The starting design is a 71-residue minibinder that lays three strands and a helix against its target, a DUF4253 domain-containing protein from Brachybacterium phenoliresistens.

Target sequence: MSTPLERITALVADRLGEDGQFTSTPVLTLEEFFEGNEAEGSILCNVVRDPQDLGSLVPPQEAFEIFSEIRDRSEVADVRIALTMFDDPDWPFSDTVLVETIATPEEARGWFEEEIGPDEVDPLAPDDDLVDVVRELGMDPDRVLVLWWD

Starting binder: RRPFIMKFKREEDGTFTVYLYKRIDGRFYLILRANLTPEELKELRAFMREEGDDLTEEKIREELKKILKKR

The two are predicted to dock like this:
Amino acid sequence: MSTPLERITALVADRLGEDGQFTSTPVLTLEEFFEGNEAEGSILCNVVRDPQDLGSLVPPQEAFEIFSEIRDRSEVADVRIALTMFDDPDWPFSDTVLVETIATPEEARGWFEEEIGPDEVDPLAPDDDLVDVVRELGMDPDRVLVLWWD
Amino acid sequence: RRPFIMKFKREEDGTFTVYLYKRIDGRFYLILRANLTPEELKELRAFMREEGDDLTEEKIREELKKILKKR
Repeated sequence: MSTPLERITALVADRLGEDGQFTSTPVLTLEEFFEGNEAEGSILCNVVRDPQDLGSLVPPQEAFEIFSEIRDRSEVADVRIALTMFDDPDWPFSDTVLVETIATPEEARGWFEEEIGPDEVDPLAPDDDLVDVVRELGMDPDRVLVLWWD
Repeated sequence: RRPFIMKFKREEDGTFTVYLYKRIDGRFYLILRANLTPEELKELRAFMREEGDDLTEEKIREELKKILKKR
């Protein structure tokens, strides 16, 4: 029986290069990224609920609930995690969430509490390297919003 | 797109290990690792957010020196 870390490592191994860099972006389902994830800071790493308390981070399992609720919205077809790097051996890191939706960027910002929401929300650019990736996954690139956190 | 990613991990003693990466041509390079108290991390975070687009690696290193001199 493999551990959660062994599972996710195997899932992305063919896209992992030197020094924790990906040779192409892994794009995972919520379940693939979050199952067994107890690594604080693997996603939403700079997001704090109380600016006066840096210990008020969003734990990964709470992030899983947040993104699952977004995926359950009638205007949302899918939510995926785009991995940024695997520099920390505890878990891969992501600062980017892809949402297949008819919602506008402004509407998508409204899905979040102000303190937790993304710093940028933009439509997937037609020349973005991710266009072919999301299309291969069955997503409509013209309906993908890229949610990015600093 | 901002060229810096700051990650921090809480340690058992209540301090934070801070990792700063710089993005160059789609790749990320670790440029700084430091152990900071919560207050020191708050100061560094505030500085980085205040500088915004004017942020440089040199400015980060200079500010970190100032923060650590207060010890």

On the binder's strands, Ile5, Tyr21 and Phe28 gather around target Met85, while Lys7 and Lys9 face the target's acidic Asp87, Asp88 and Asp90. Binder Phe16 joins Leu41, Lys42 and Arg45 of the helix around Leu54 in a target loop. All structures here are predicted, and every change in binding is computed from them rather than measured. Each mutant is made from, and compared with, the best design so far, called the parent.

## Mutant 1

Phe4 to Tyr leaves the modelled interaction essentially unchanged. This first-strand phenylalanine only grazes target Asp150, and tyrosine finds no lasting partner, so the added hydroxyl seems to offer little. The edit is not kept.

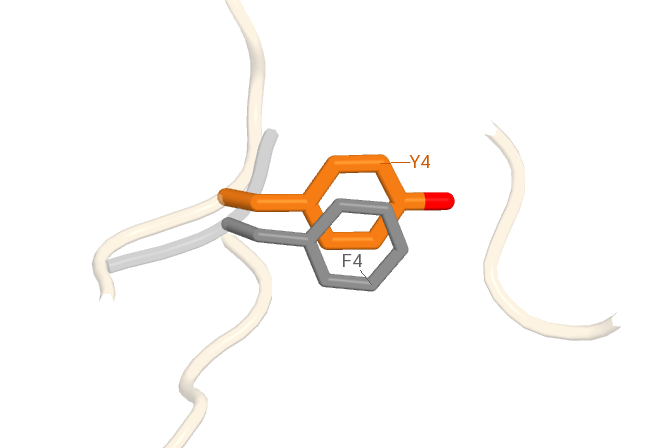
Phe4 to Tyr, with the old side chain gray and the new one orange; target residues, blue in close-ups, are too distant to appear here. The close-ups each come from a single predicted structure, whose polar contacts are dashed; some don't hold up in repeat predictions, and the text doesn't count them.

## Mutant 2

With Phe16 to Met, Phe28 to Tyr, Lys42 to Met and Arg49 to Glu, the design is predicted to bind worse. Tyr28 adds a hydrogen bond to target Asp95, but Met16 loses the ring's contact with target Leu54. Met42 keeps the lysine's neighbours, and position 49 has no stable partner either way. The lost packing may matter, but no edit can be singled out, and none is kept.

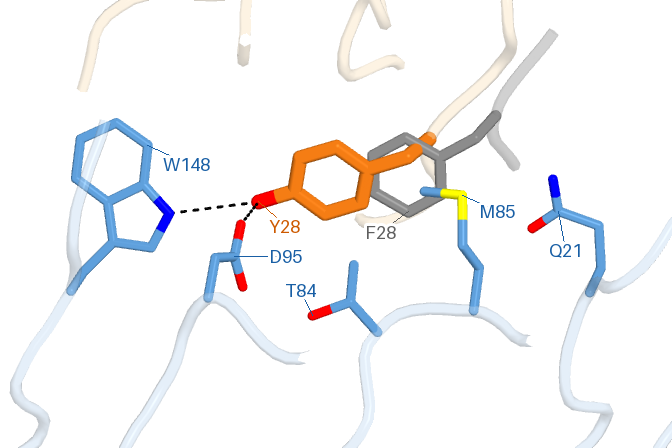
Phe28 to Tyr, with target Gln21, Thr84, Met85 and Asp95.

## Mutant 3

Lys42 to Leu makes the modelled interaction stronger. This helix position still meets target Gln52 and Leu54 and now reaches target Pro51 too. A branched hydrocarbon probably suits the nonpolar proline and leucine better than a charged chain does. This mutant becomes the parent.

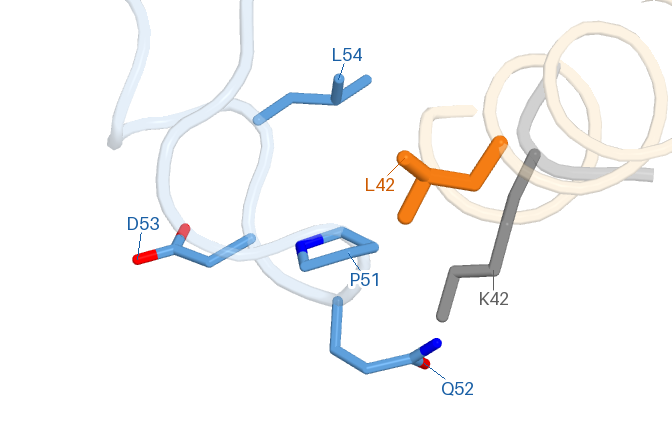
Lys42 to Leu beside target Pro51, Gln52, Asp53 and Leu54.

## Mutant 4

Arg49 to Phe is predicted to bind far worse. In the current parent, this helix arginine forms a salt bridge with target Asp119, whereas phenylalanine makes no persistent contact. Losing that charge pair is the likely cost, and Arg49 stays.

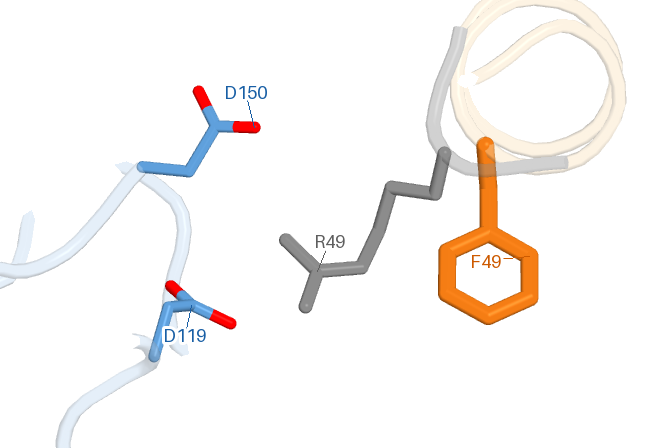
Arg49 to Phe, with target Asp119 and Asp150.

## Mutant 5

Arg2 to Pro, Phe4 to Tyr, Pro38 to Asn and Asp53 to Tyr together strengthen the modelled interaction. Where Pro38 in the helix only brushes target Leu54, Asn38 hydrogen-bonds to the backbone of target Gln52 and Leu54. Pro2 gives up a salt bridge to target Asp150, and binder Tyr4 and Tyr53 make only marginal contact. Asn38 is a plausible contributor, though its share is not isolated. All four edits pass into the parent.

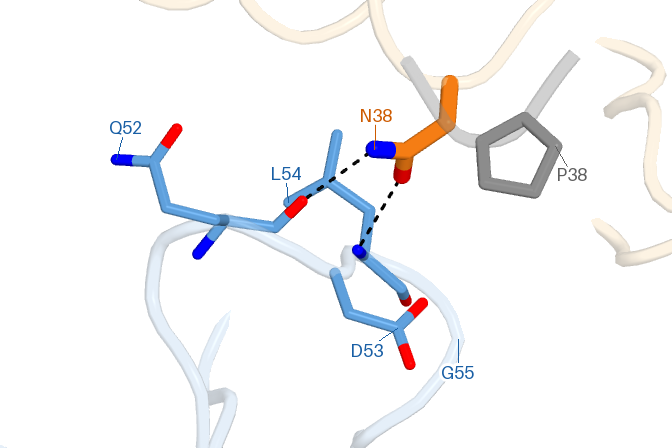
Pro38 to Asn beside target Gln52, Asp53, Leu54 and Gly55.

## Mutant 6

After Arg45 to Ile, the modelled interaction gets weaker. Isoleucine still rests against target Leu54 but cannot reproduce the arginine's hydrogen bonds to target Asn46. A helical turn away, binder Arg49 also loses its salt bridge to target Asp119. Nonpolar contact alone appears insufficient here, and the parent stands.

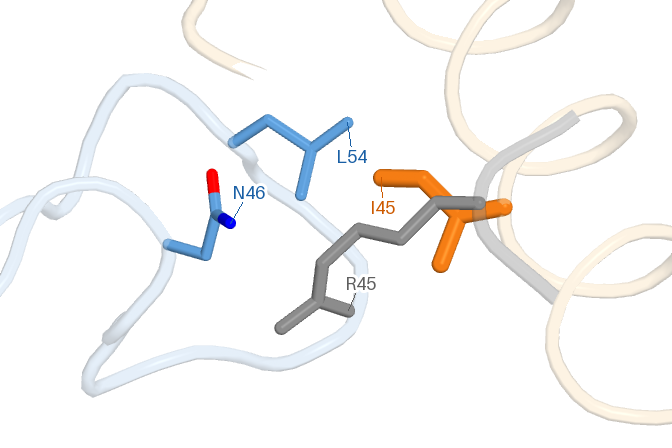
Arg45 to Ile, with target Asn46 and Leu54.

## Mutant 7

Lys9 to Asn gives a design predicted to bind worse. From the first strand, lysine pairs with target Asp88 and Asp90; the shorter, neutral asparagine scarcely reaches Asp88. This acidic loop seems to favor a long, positive side chain, and Lys9 is retained.

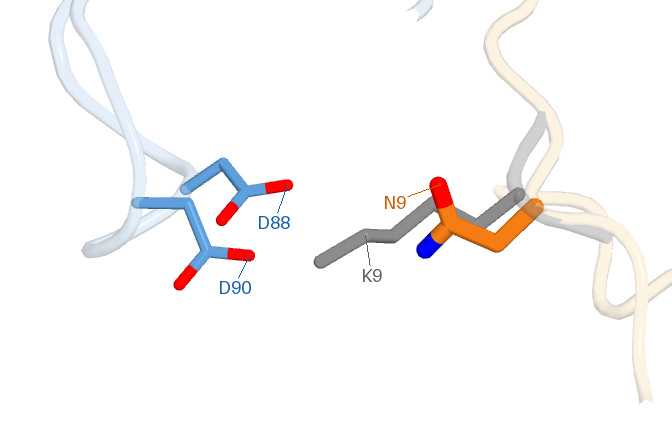
Lys9 to Asn, with target Asp88 and Asp90.

## Mutant 8

Combining Tyr21 to His, Phe28 to Arg, Arg45 to Trp and Arg49 to His makes the modelled interaction much weaker. His21 keeps a hydrogen bond to target Asp87, and Arg28 gains a salt bridge to target Asp95. However, Trp45 loses the hydrogen bonds to target Asn46, and His49 lets go of target Asp119 and Asp150. Mutants 4 and 6 suggest that these helix losses contribute. The set is discarded.

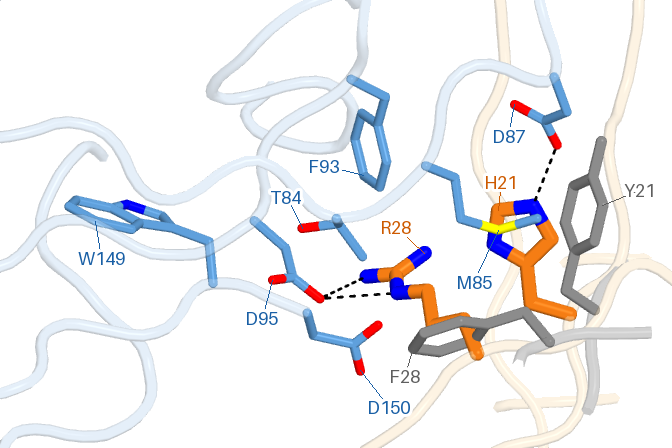
Phe28 to Arg and Tyr21 to His, with target Thr84, Met85, Asp87, Phe93 and Asp95.

## Mutant 9

Phe8 to Pro is predicted to bind better. The first-strand ring lies against target Leu54 and Leu57, while proline merely skims target Cys45 and Asn46. Elsewhere, binder Arg1 gains a backbone hydrogen bond to target Glu120, and binder Arg45 settles against target Asn46. Proline usually suits strands poorly, and the local contacts do not explain the gain. This mutant is the new parent.

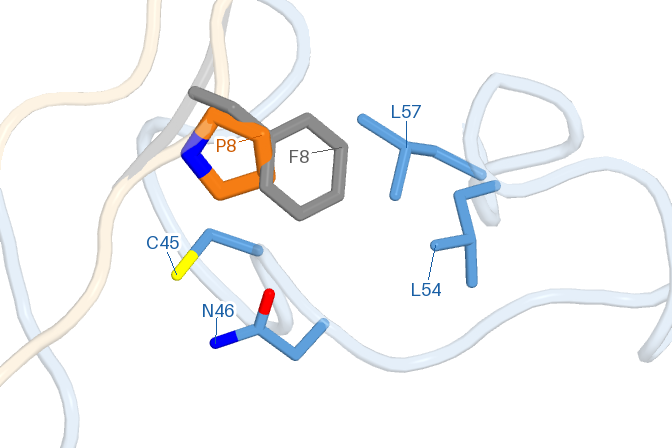
Phe8 to Pro, with target Cys45, Asn46, Leu54 and Leu57.

## Mutant 10

Phe28 to Leu leaves predicted binding about the same. Leucine preserves this third-strand position's backbone hydrogen bond to target Gln21 and its contacts with target Thr84 and Met85. Although binder Ile5 and Tyr21 lose some packing, the aromatic ring appears dispensable. The parent is unchanged.

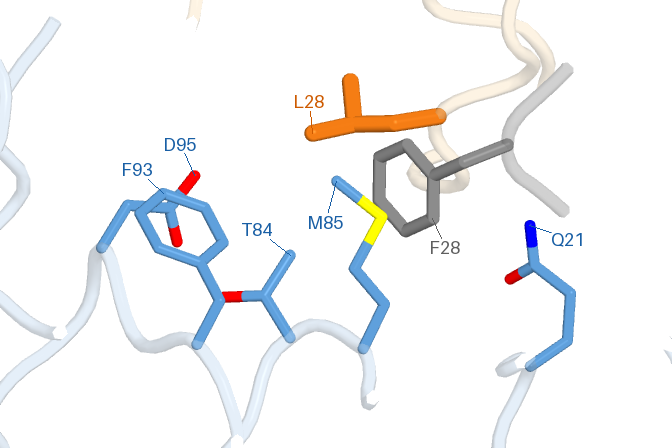
Phe28 to Leu, with target Gln21, Thr84, Met85, Phe93 and Asp95.

## Mutant 11

With Phe28 to Thr, the modelled interaction holds about level. Threonine gives up target Thr84 and Met85, but keeps the backbone bond to target Gln21 and adds a side-chain hydrogen bond to it. The backbone contact may matter more than side-chain identity. Phe28 remains.

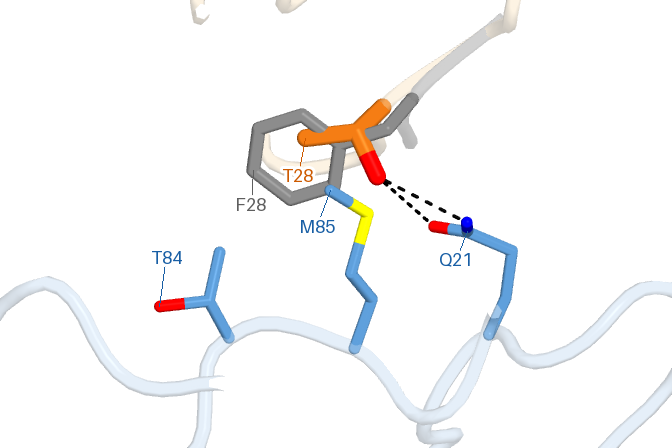
Phe28 to Thr, with target Gln21, Thr84 and Met85.

## Mutant 12

Phe16 to Glu weakens the modelled interaction. The second-strand ring covers target Leu54 and Gly55, whereas glutamate hardly meets Leu54. A carboxylate is presumably a poor partner for this nonpolar surface, and the edit is dropped.

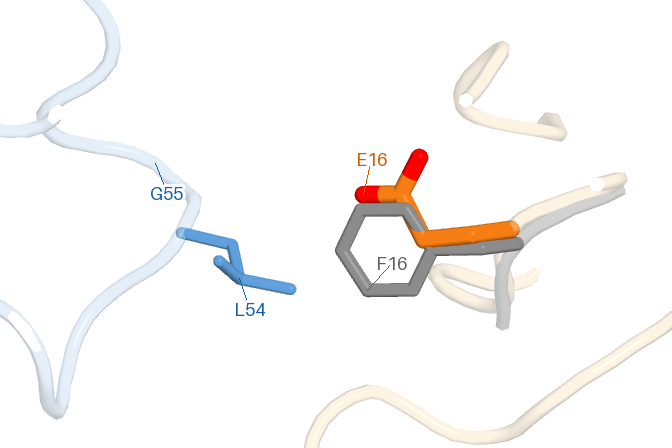
Phe16 to Glu beside target Leu54 and Gly55.

## Mutant 13

The Asn38 to Ile mutant is predicted to bind worse. Isoleucine leans on target Leu54 but has no amide to bond with the backbone of target Gln52 and Leu54. Binder Phe16, Leu42 and Arg45 also lose contacts with that loop, suggesting that asparagine helps seat it. Asn38 stays.

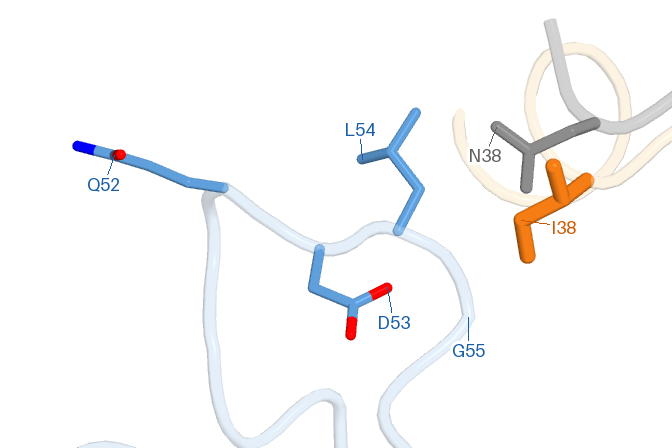
Asn38 to Ile, with target Gln52, Asp53, Leu54 and Gly55.

## Mutant 14

With Arg1 to Val, Phe28 to Leu, Asn38 to Glu and Arg45 to His, the modelled interaction gets far weaker. Val1 and Leu28 preserve their predecessors' contacts. Glu38 trades the asparagine's hydrogen bonds for one to the backbone of target Gly55 and brings negative charge near target Asp53. His45 bonds to target Asp150 instead of the backbone of target Asn46. Repulsion and displaced bonds may both contribute, and no edit is carried forward.

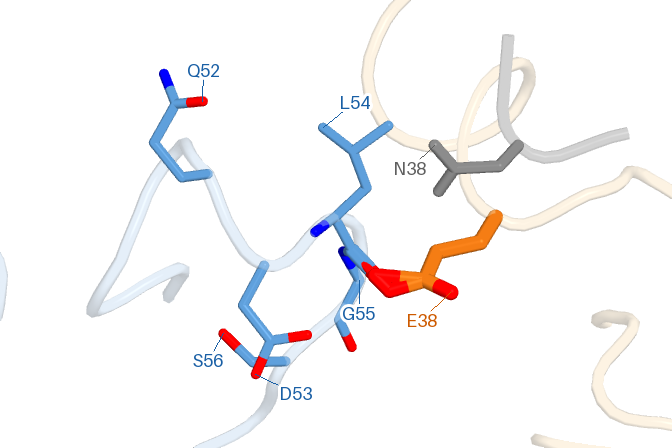
Asn38 to Glu beside target Gln52 through Ser56.

## Mutant 15

Arg1 to Gly, Lys7 to Arg, Tyr21 to Leu and Arg45 to Lys yield a design predicted to bind far worse. Gly1 loses contact with target Trp148, and Leu21 loses the hydrogen bond to target Asp87. Arg7 adds a salt bridge to target Asp88, while Lys45 keeps the bond to the backbone of target Asn46 but no longer lies against that residue. The large drop cannot be assigned to one edit, and the parent stands.

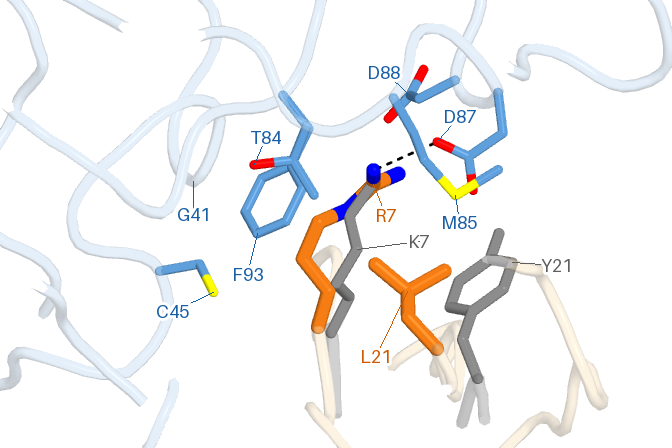
Lys7 to Arg and Tyr21 to Leu, with target Cys45, Met85, Asp87, Asp88 and Phe93.

## Mutant 16

Lys9 to Glu, Phe28 to Leu, Arg45 to Tyr and Arg49 to Ser make the modelled interaction much weaker. No reliable binding arrangement emerges, so new contacts cannot be read. The edits remove positive side chains that engage target Asn46, Asp88, Asp90, Asp119 and Asp150, making charge mismatch a reasonable inference. None is kept.

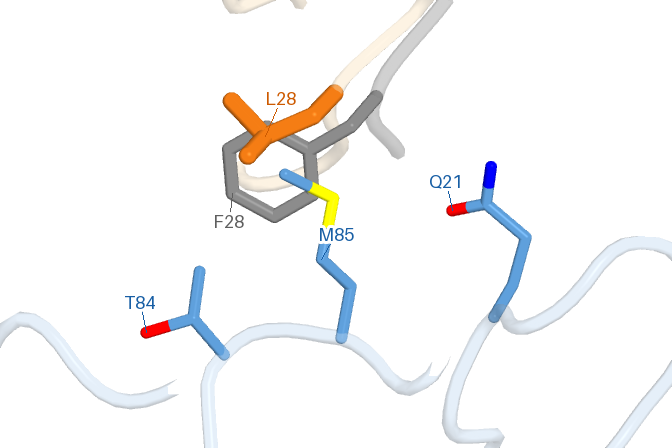
Phe28 to Leu, with the mutant laid onto the parent's pose beside target Gln21, Thr84 and Met85.

## The resulting design

Mutant 9 is the best overall and is predicted to bind far better than the start, with a confidently modelled interface. It carries Arg2 to Pro, Phe4 to Tyr, Phe8 to Pro, Pro38 to Asn, Lys42 to Leu and Asp53 to Tyr.

Final binder: RPPYIMKPKREEDGTFTVYLYKRIDGRFYLILRANLTNEELLELRAFMREEGYDLTEEKIREELKKILKKR

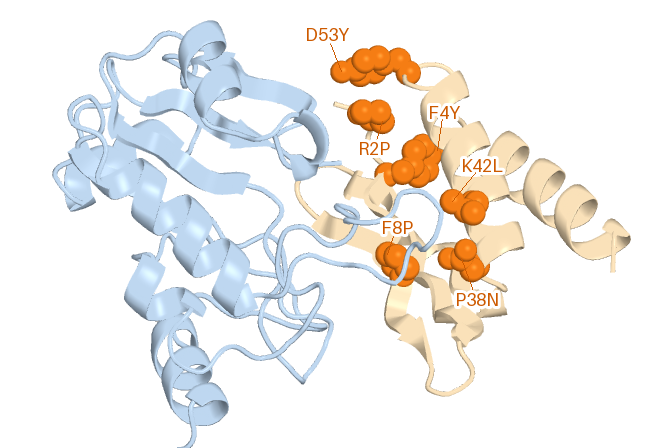
The final complex, with the target pale blue, the binder pale orange and side chains that differ from the start as orange spheres.

Against this target, the predictions favor long, positive side chains opposite the acidic patches: binder Lys9 for target Asp88 and Asp90, and binder Arg49 for target Asp119 and Asp150. Around target Leu54 they favor nonpolar side chains, such as binder Phe16 and Leu42, flanked by hydrogen bonds from binder Asn38 to that loop's backbone and from binder Arg45 to target Asn46.

Binder Ile5, Lys7 and Tyr21 cover the target's Met85, Asp87 and Phe93 patch, though no mutant tests them singly. Binder position 8 does better with proline than phenylalanine for unclear reasons, position 4 accepts either phenylalanine or tyrosine, and position 28 tolerates leucine or threonine with its backbone bond intact. The predictions argue against removing the binder's positive charge at 9 or 49, placing acidic residues beside the target's Leu54 loop, and trading the hydrogen bonds at binder positions 38 and 45 for hydrophobic contact alone.